# Reshaping antibody loops against MazF

The target was MazF, the transcriptional modulator of MazE/toxin, from Leptotrichiaceae.

Target sequence (residues unprefixed below): MSYKKYEILLINYDPFVGTEITKTRPNIVISSDIYNKLSNQLIAAPITSVHRQWGTRIDIDTKKTKGQIALDQMRSISSVRIVKKLDTLKDEETKKKITETLEIIFE

Starting antibody Fv (heavy chain H:, light chain L:, each numbered sequentially): VH: QVQLVQSGAEVKKPGASVKVSCKASGYTSPIPFIHWVRQAPGQRLEWMGWIHLNSGATRYSQKFQDRVTITRDTSTTTAYMELSSLRSEDTAVYYCALELHGDDLSVEVIWGQGTMVTVSS VL: DIVMTQSPDSLAVSLGERATINCKSSQSLQIPGMNMNFLAWYQQKPGQPPNLLIYWASDRASGVPDRFSGSGSGTDFTLTISSLQAEDVAVYYCHQNNPSSQTFGGGTKVEIK

Backbone model:
């Protein structure tokens, strides 16, 4: 079983896996389906309700998601930290913005 | 089909412990959480905690955290709930429940049949 | 812990009429950055485990009749049965299901008037 790119997941941010979950945040998966299938890790970026006019922040507004994707805060996350599935990003324009922004970050 | 089968009814004396099992089968979710929920006669449902069957991560209700231990056996896909220092007010039906998240973002919660635990002197 | 308060405690409704059950939480159940709430509704008949009706406050679970609907956000939530049927006689519970700590409401017993 593997997670898909552009899934929005509730992630446990507690630094010790196997302890009580005290902090959870929504994240969007930005790593590829191939990477996600072959790894026990995901690369994901948090979704925040605090808005910034920064080039690394991408607005997302769907039926279930309303916030900003913080690509500047992307990290590798162990798949065992995933506690719920929330949404999936379907909008192709937003997906393109994500890809373009990632290219800029890593130029 | 997804099924949860719990161990049979228990009669216990105050101060003893009880360990209830919950065998899960037929699920394919990557997020297999087993919750434990109890219900005393005529009372509301009370959440006791959960365990992630694959990672072993747990979370306990503040009310029960000093007396409850939730464990799993990955080889048999079985969760266990052990409640220690039993009191008469612990007399209840104890349920396990499996929360499943589908690829279509659907949510299912499958319940075990319940295990009656009676605490009497 | 988040306190969940259901009202009314019991409700008698004529067949085919609307039943409305309210649930109030002591804190917001909304997930920051989402339009989603940690709120589910359950139906429980005597001698049976609970049965999921609604999740994420408003999403109907598979196999649940269209007459069941959930609404609300933040701290105020409602379960509506648009046309009560005989098989709907049960106790109904709201459930705040934040992974960190979960709480059920006190229940609402629904009967035929």

All structures and binding effects here were computed, and only experiments could confirm them.

## 1. H:I31E, H:H101E and L:M34N

The first mutant combined H:I31E, H:H101E and L:M34N, and ranked far lower than the starting design, which remained the reference. It could not be placed reliably on the target. Originally, H:Ile31 lay against Tyr3, Ile82, Val83 and Lys84, H:His101 against Lys84 and Lys85, and L:Met34 among Ile8, Pro26, Thr65 and Leu86. Putting polar groups on largely hydrophobic surfaces may have been costly, though no replacement could be singled out.

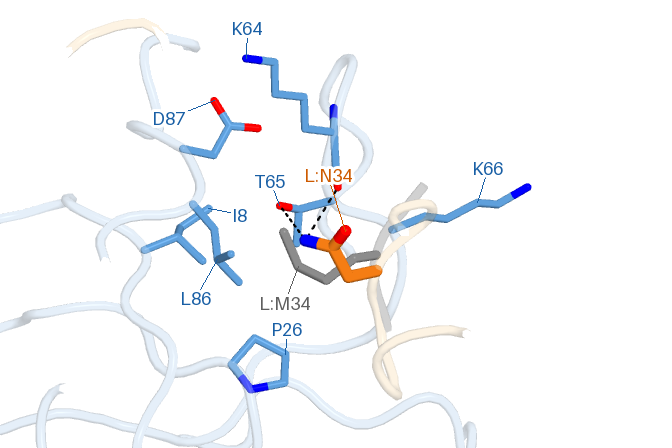
L:M34N near target Ile8, Pro26, Thr65 and Leu86, with the old side chain gray, the new one orange and the target's residues blue. Dashes in these pictures mark polar contacts in a single prediction; the text counts only contacts that most of the models share.

## 2. H:S29G, H:H52R and L:M34F

With H:S29G, H:H52R and L:M34F, computed binding went down sharply, and the mutant was dropped. No trustworthy binding arrangement emerged. H:Ser29 had made no lasting contact and H:His52 had only grazed Ile82, so L:Met34 was the most engaged residue replaced. Its site may need a flexible hydrophobic chain, which neither phenylalanine nor asparagine supplies, but neither was tested alone.

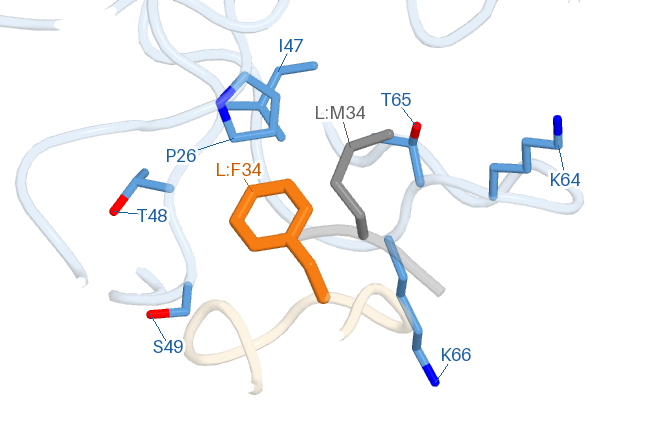
L:M34F near target Pro26, Ile47, Thr65 and Lys66.

## 3. H:L105D

H:L105D, in CDR-H3, was predicted to bind more tightly and became the reference. Leucine had simply rested against Lys85 and Asp87. Aspartate formed a salt bridge with Lys85 and hydrogen bonds to Thr88, including its backbone. These polar partners apparently suited a carboxylate well enough to outweigh the nearby negative charge of Asp87. Elsewhere, H:Ile31 gained contact with Lys85, while CDR-H2 lost contacts with Glu20 and Ile21.

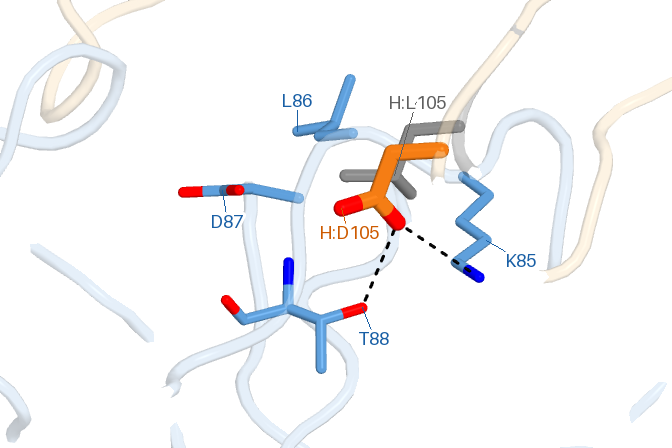
H:L105D beside target Lys85, Asp87 and Thr88.

## 4. H:F33L

The CDR-H1 replacement H:F33L ranked higher and was carried forward. Phenylalanine had pressed against Val83, whereas the smaller leucine hardly reached it, and L:Ile31 lost a contact with Leu86. The contacts did not explain the gain, although a less bulky side chain might have let the neighbouring loops settle more comfortably.

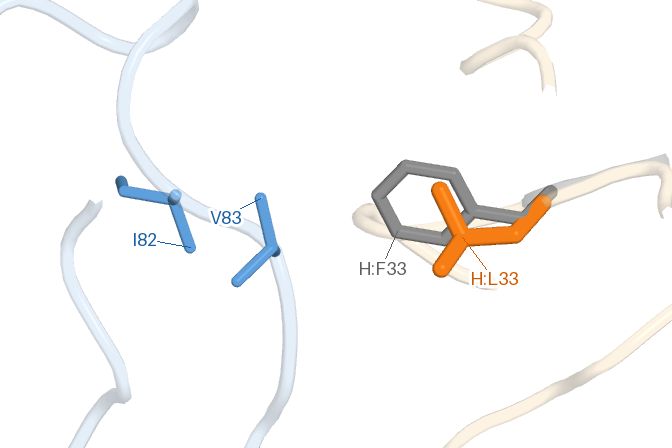
H:F33L beside target Ile82 and Val83.

## 5. L:G33M

Computed binding went down with L:G33M, in CDR-L1, so glycine stayed. Methionine preserved glycine's backbone hydrogen bond with Lys66 and added contacts with Pro26, Ile47, Thr48 and Ser49. However, L:Ile31 traded Pro26 for Leu86, L:Asn35 lost its hydrogen bond to the Thr62 backbone, and H:Ile31 left Val83. Making room for a side chain seemed to disturb the loop's fit.

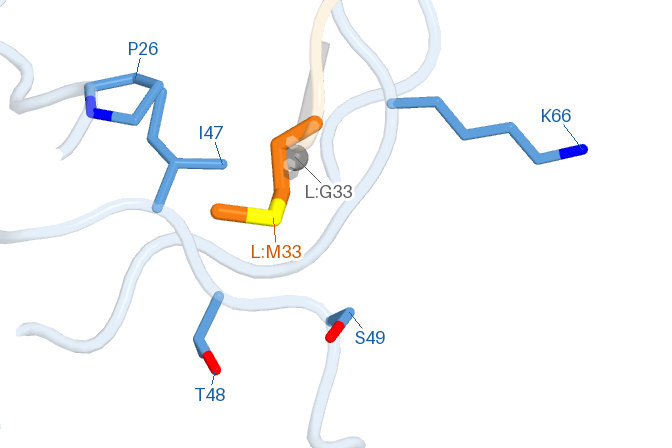
L:G33M near target Pro26, Ile47, Thr48, Ser49 and Lys66.

## 6. H:H101R

H:H101R ranked worse than the reference and was set aside. Histidine had lain against Lys84 and Lys85 and hydrogen-bonded to the Lys85 backbone. Arginine kept the Lys85 interactions but lost Lys84, and neighbouring H:Gly102 lost its backbone hydrogen bond to Lys85. A long, positive side chain probably sat poorly beside these lysines, and a new salt bridge between H:Arg59 and Glu20 did not compensate.

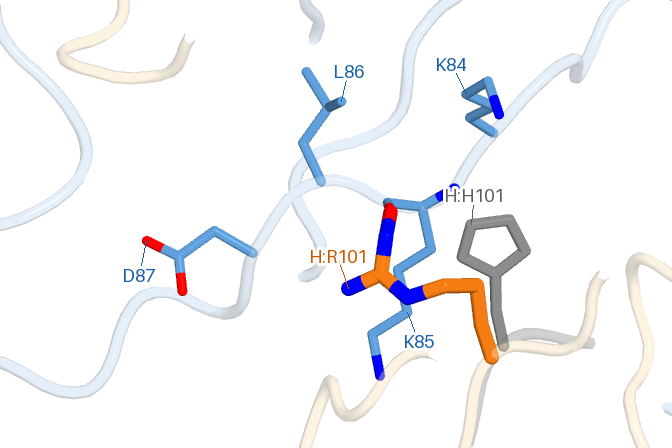
H:H101R beside target Lys84 and Lys85.

## 7. H:R59Y, H:E99I and H:D105E

Together, H:R59Y, H:E99I and H:D105E were predicted to bind far more weakly, and none was kept. The modelled complex was too uncertain to read new contacts from. In the reference, H:Arg59 only brushed Asp14 and Pro15, but H:Glu99 formed a salt bridge with Lys84 and H:Asp105 with Lys85. Isoleucine cannot pair with a lysine's charge, which made H:E99I a plausible but unproven cause.

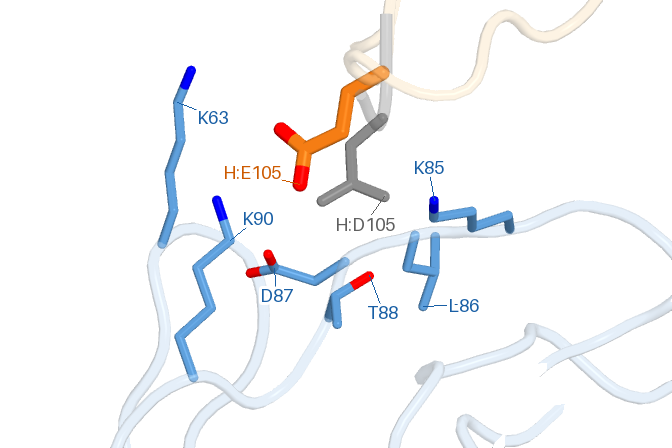
H:D105E near target Lys85, Asp87, Thr88 and Lys90.

## 8. L:G33Q

L:G33Q ranked lower, leaving the reference unchanged. Glutamine retained the backbone bond with Lys66, reached Ile47, Thr48 and Ser49, and hydrogen-bonded to Ser49. Yet the same contacts vanished as with methionine: L:Ile31 with Pro26, L:Asn35 with Thr62 and H:Ile31 with Val83. That polar and hydrophobic replacements behaved alike suggested a problem of size or backbone flexibility.

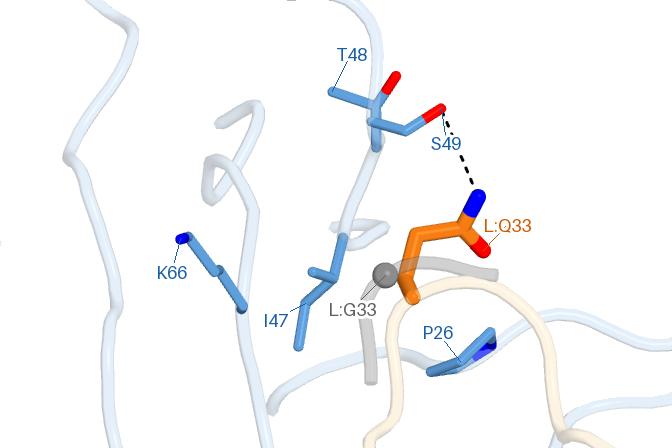
L:G33Q near target Ile47, Thr48, Ser49 and Lys66.

## 9. H:I34M, H:A57M and L:F38L

The mutant carrying H:I34M, H:A57M and L:F38L ranked about level with the reference and was not adopted. Position H:34 made no steady target contact with either residue. In CDR-H2, H:Ala57 had touched Phe16, while methionine met Val80 instead. L:Leu38 kept the phenylalanine's contact with Lys84 but lost Leu10. Gains and losses may have cancelled, or each may have mattered little.

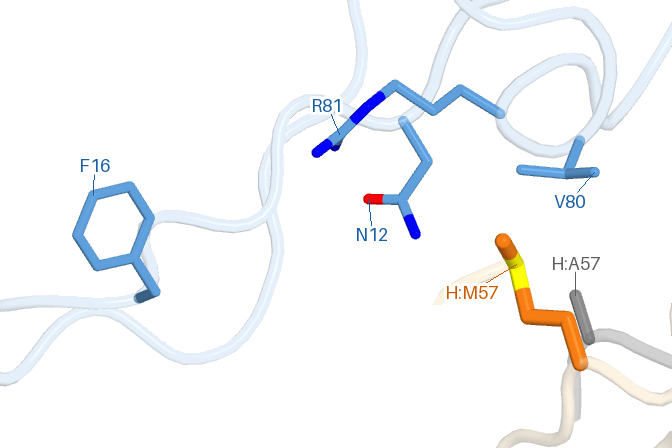
H:A57M near target Asn12, Phe16, Val80 and Arg81.

## 10. H:A57M, H:T58I and L:Q102E

Computed binding went up with H:A57M, H:T58I and L:Q102E, and this mutant became the reference. In place of alanine's contact with Phe16, H:Met57 now nestled among Asn12, Ile21, Arg81 and Val83. H:Ile58 skimmed Gly18, Thr19 and Ile21, where threonine had made no steady contact, and position L:102 stayed clear of the target.

Nearby, H:Trp50 regained Ile21 and H:Arg59 formed a salt bridge with Glu20, although H:Pro30, H:Ile31 and L:Asn35 each gave up an interaction. A closer CDR-H2 fit was a reasonable explanation, but the credit belonged to the set, since methionine had sat differently and brought no net gain in the previous combination.

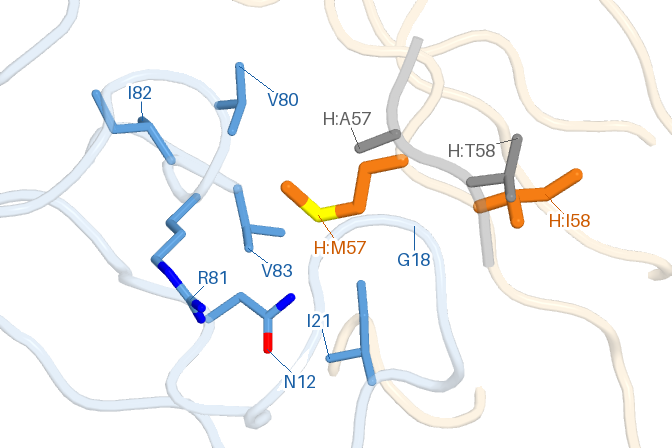
H:A57M and H:T58I near target Asn12, Gly18, Ile21, Arg81 and Val83.

## 11. H:I31V, H:H52V and L:M36Q

Combining H:I31V, H:H52V and L:M36Q gave a mutant that ranked far worse and was discarded. H:Ile31 had spanned Tyr3, Ile82, Lys84 and Lys85, but the shorter valine held only Tyr3. Position H:52 remained marginal. L:Gln36 kept Lys64 but exchanged methionine's hydrophobic contact with Leu86 for a hydrogen bond to that residue's backbone. Thinner packing on both chains probably contributed.

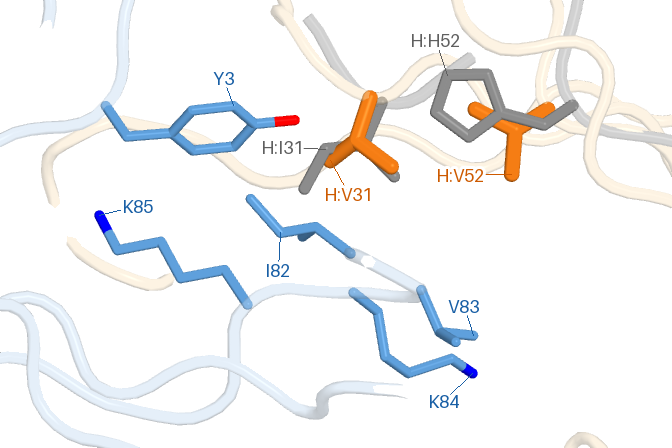
H:I31V and H:H52V near target Tyr3, Ile82, Val83, Lys84 and Lys85.

## 12. H:T28V, H:S55Y and L:G33K

Predicted binding fell steeply with H:T28V, H:S55Y and L:G33K, so the reference stood. Position H:28 still only grazed Met1. H:Tyr55 added Ser79 to serine's contact with Val80, while nearby H:Met57 lost Asn12 and Arg81. L:Lys33 reached Ile47, Thr48 and Ser49, hydrogen-bonding to the last, but gave up the backbone bond with Lys66. This fitted the earlier results at L:33, although crowding by the tyrosine could also have mattered.

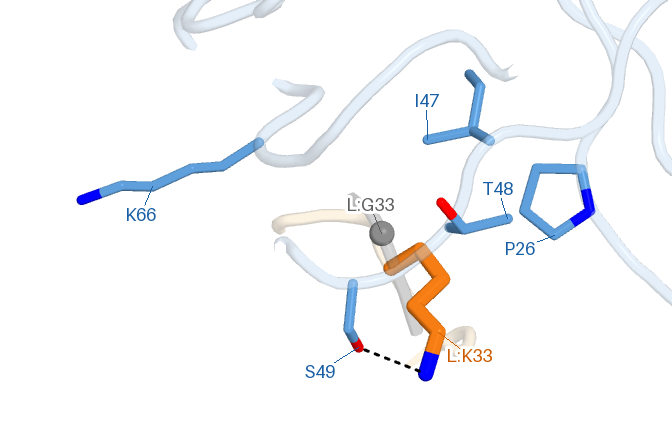
L:G33K near target Ile47, Thr48, Ser49 and Lys66.

## 13. H:S29G

On its own, H:S29G left computed binding essentially unchanged and was not retained. Serine and glycine both made only glancing contact with Met1. H:Met57 lost Asn12 and H:Arg59 lost its salt bridge with Glu20, at no evident cost. This hinted that the second mutant had suffered from H:H52R or L:M34F, though the background had since changed.

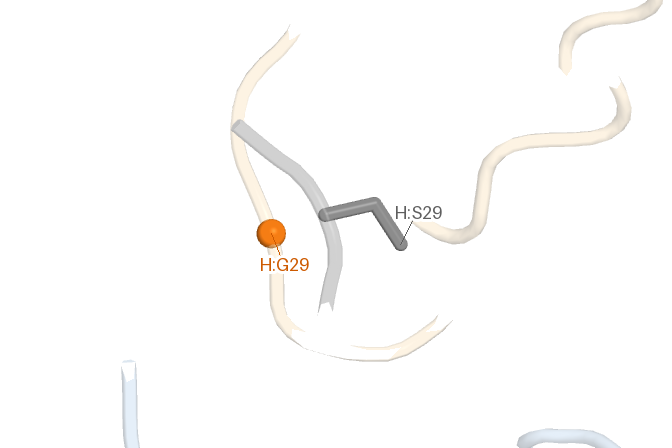
H:S29G, with no target residue close enough to be drawn.

## 14. H:D105E

H:D105E alone ranked about the same as the reference, and aspartate stayed. Aspartate had formed salt bridges with Lys85 and Lys90. The longer glutamate kept the Lys90 bridge and a hydrogen bond to Thr88, but lost the Thr88 backbone bond and merely leaned on Lys85. It also no longer held its charge close to Asp87, which may have offset those losses. This tolerance pointed toward H:R59Y or H:E99I as the trouble in the seventh mutant.

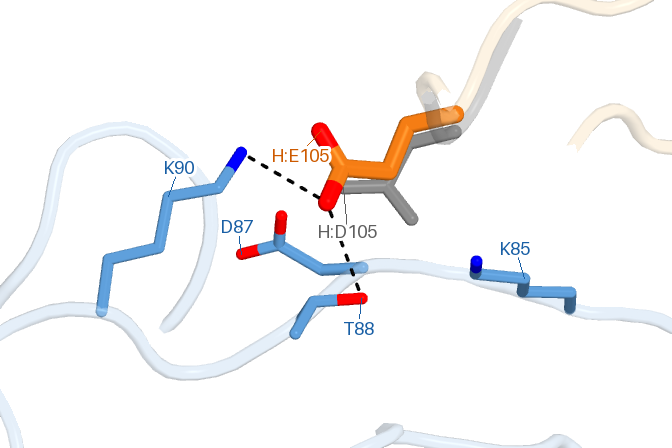
H:D105E beside target Lys85, Asp87, Thr88 and Lys90.

## 15. L:P32Y

L:P32Y made little difference to computed binding and was not taken up. Proline had lightly touched Pro26, Ile47 and Ser49. Tyrosine lay against Arg25, Thr48 and Ser49 and hydrogen-bonded to the latter two, while L:Ile31 lost Pro26. As at L:33, extra contact with this patch brought no predicted benefit, perhaps because it came at the expense of the loop's existing fit.

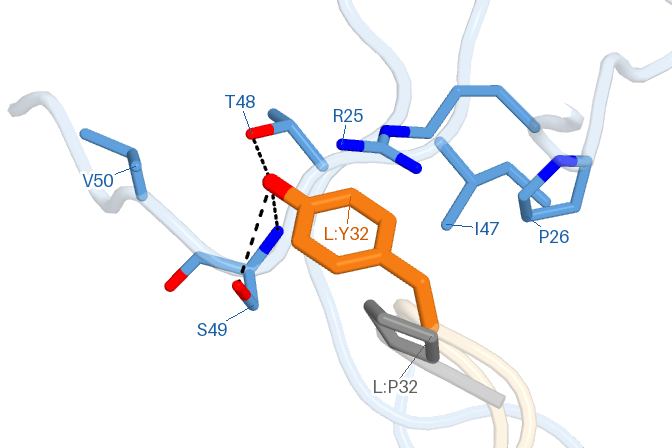
L:P32Y near target Arg25, Pro26, Thr48 and Ser49.

## The final design

The best design was the tenth mutant, carrying H:F33L, H:A57M, H:T58I, H:L105D and L:Q102E. It ranked far higher than the start, and its interface was predicted with confidence.

Final sequence: VH: QVQLVQSGAEVKKPGASVKVSCKASGYTSPIPLIHWVRQAPGQRLEWMGWIHLNSGMIRYSQKFQDRVTITRDTSTTTAYMELSSLRSEDTAVYYCALELHGDDDSVEVIWGQGTMVTVSS VL: DIVMTQSPDSLAVSLGERATINCKSSQSLQIPGMNMNFLAWYQQKPGQPPNLLIYWASDRASGVPDRFSGSGSGTDFTLTISSLQAEDVAVYYCHQNNPSSETFGGGTKVEIK

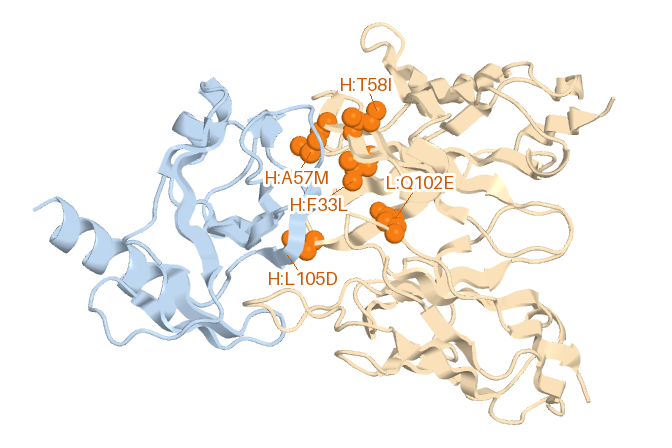
The whole final complex, with the target pale blue, the binder pale orange and side chains that differ from the start as orange spheres.

## What the predictions favored against MazF

The interface centred on the target's stretch from Ile82 to Lys90. Its lysines were met by acidic side chains: H:Glu99 at Lys84, and H:Asp105 at Lys85 and Lys90, where glutamate did about as well. Between them, H:His101 was preferred to arginine.

Hydrophobic residues surrounded these charges, with H:Ile31 against Tyr3 and Ile82, H:Trp50 and H:Met57 against Ile21 and Val83, and L:Met34 and L:Met36 against Leu86. Leucine was favored over phenylalanine at H:33. CDR-L1 held the backbone around Lys64 and Lys66 through L:Asn35 and L:Gly33.

The predictions argued most clearly against long side chains at L:33 and arginine at H:101. On weaker evidence from combined replacements, they also discouraged changing H:Ile31, H:Glu99, L:Met34 or L:Met36. Reaching toward Thr48 and Ser49 added contacts without ever improving computed binding.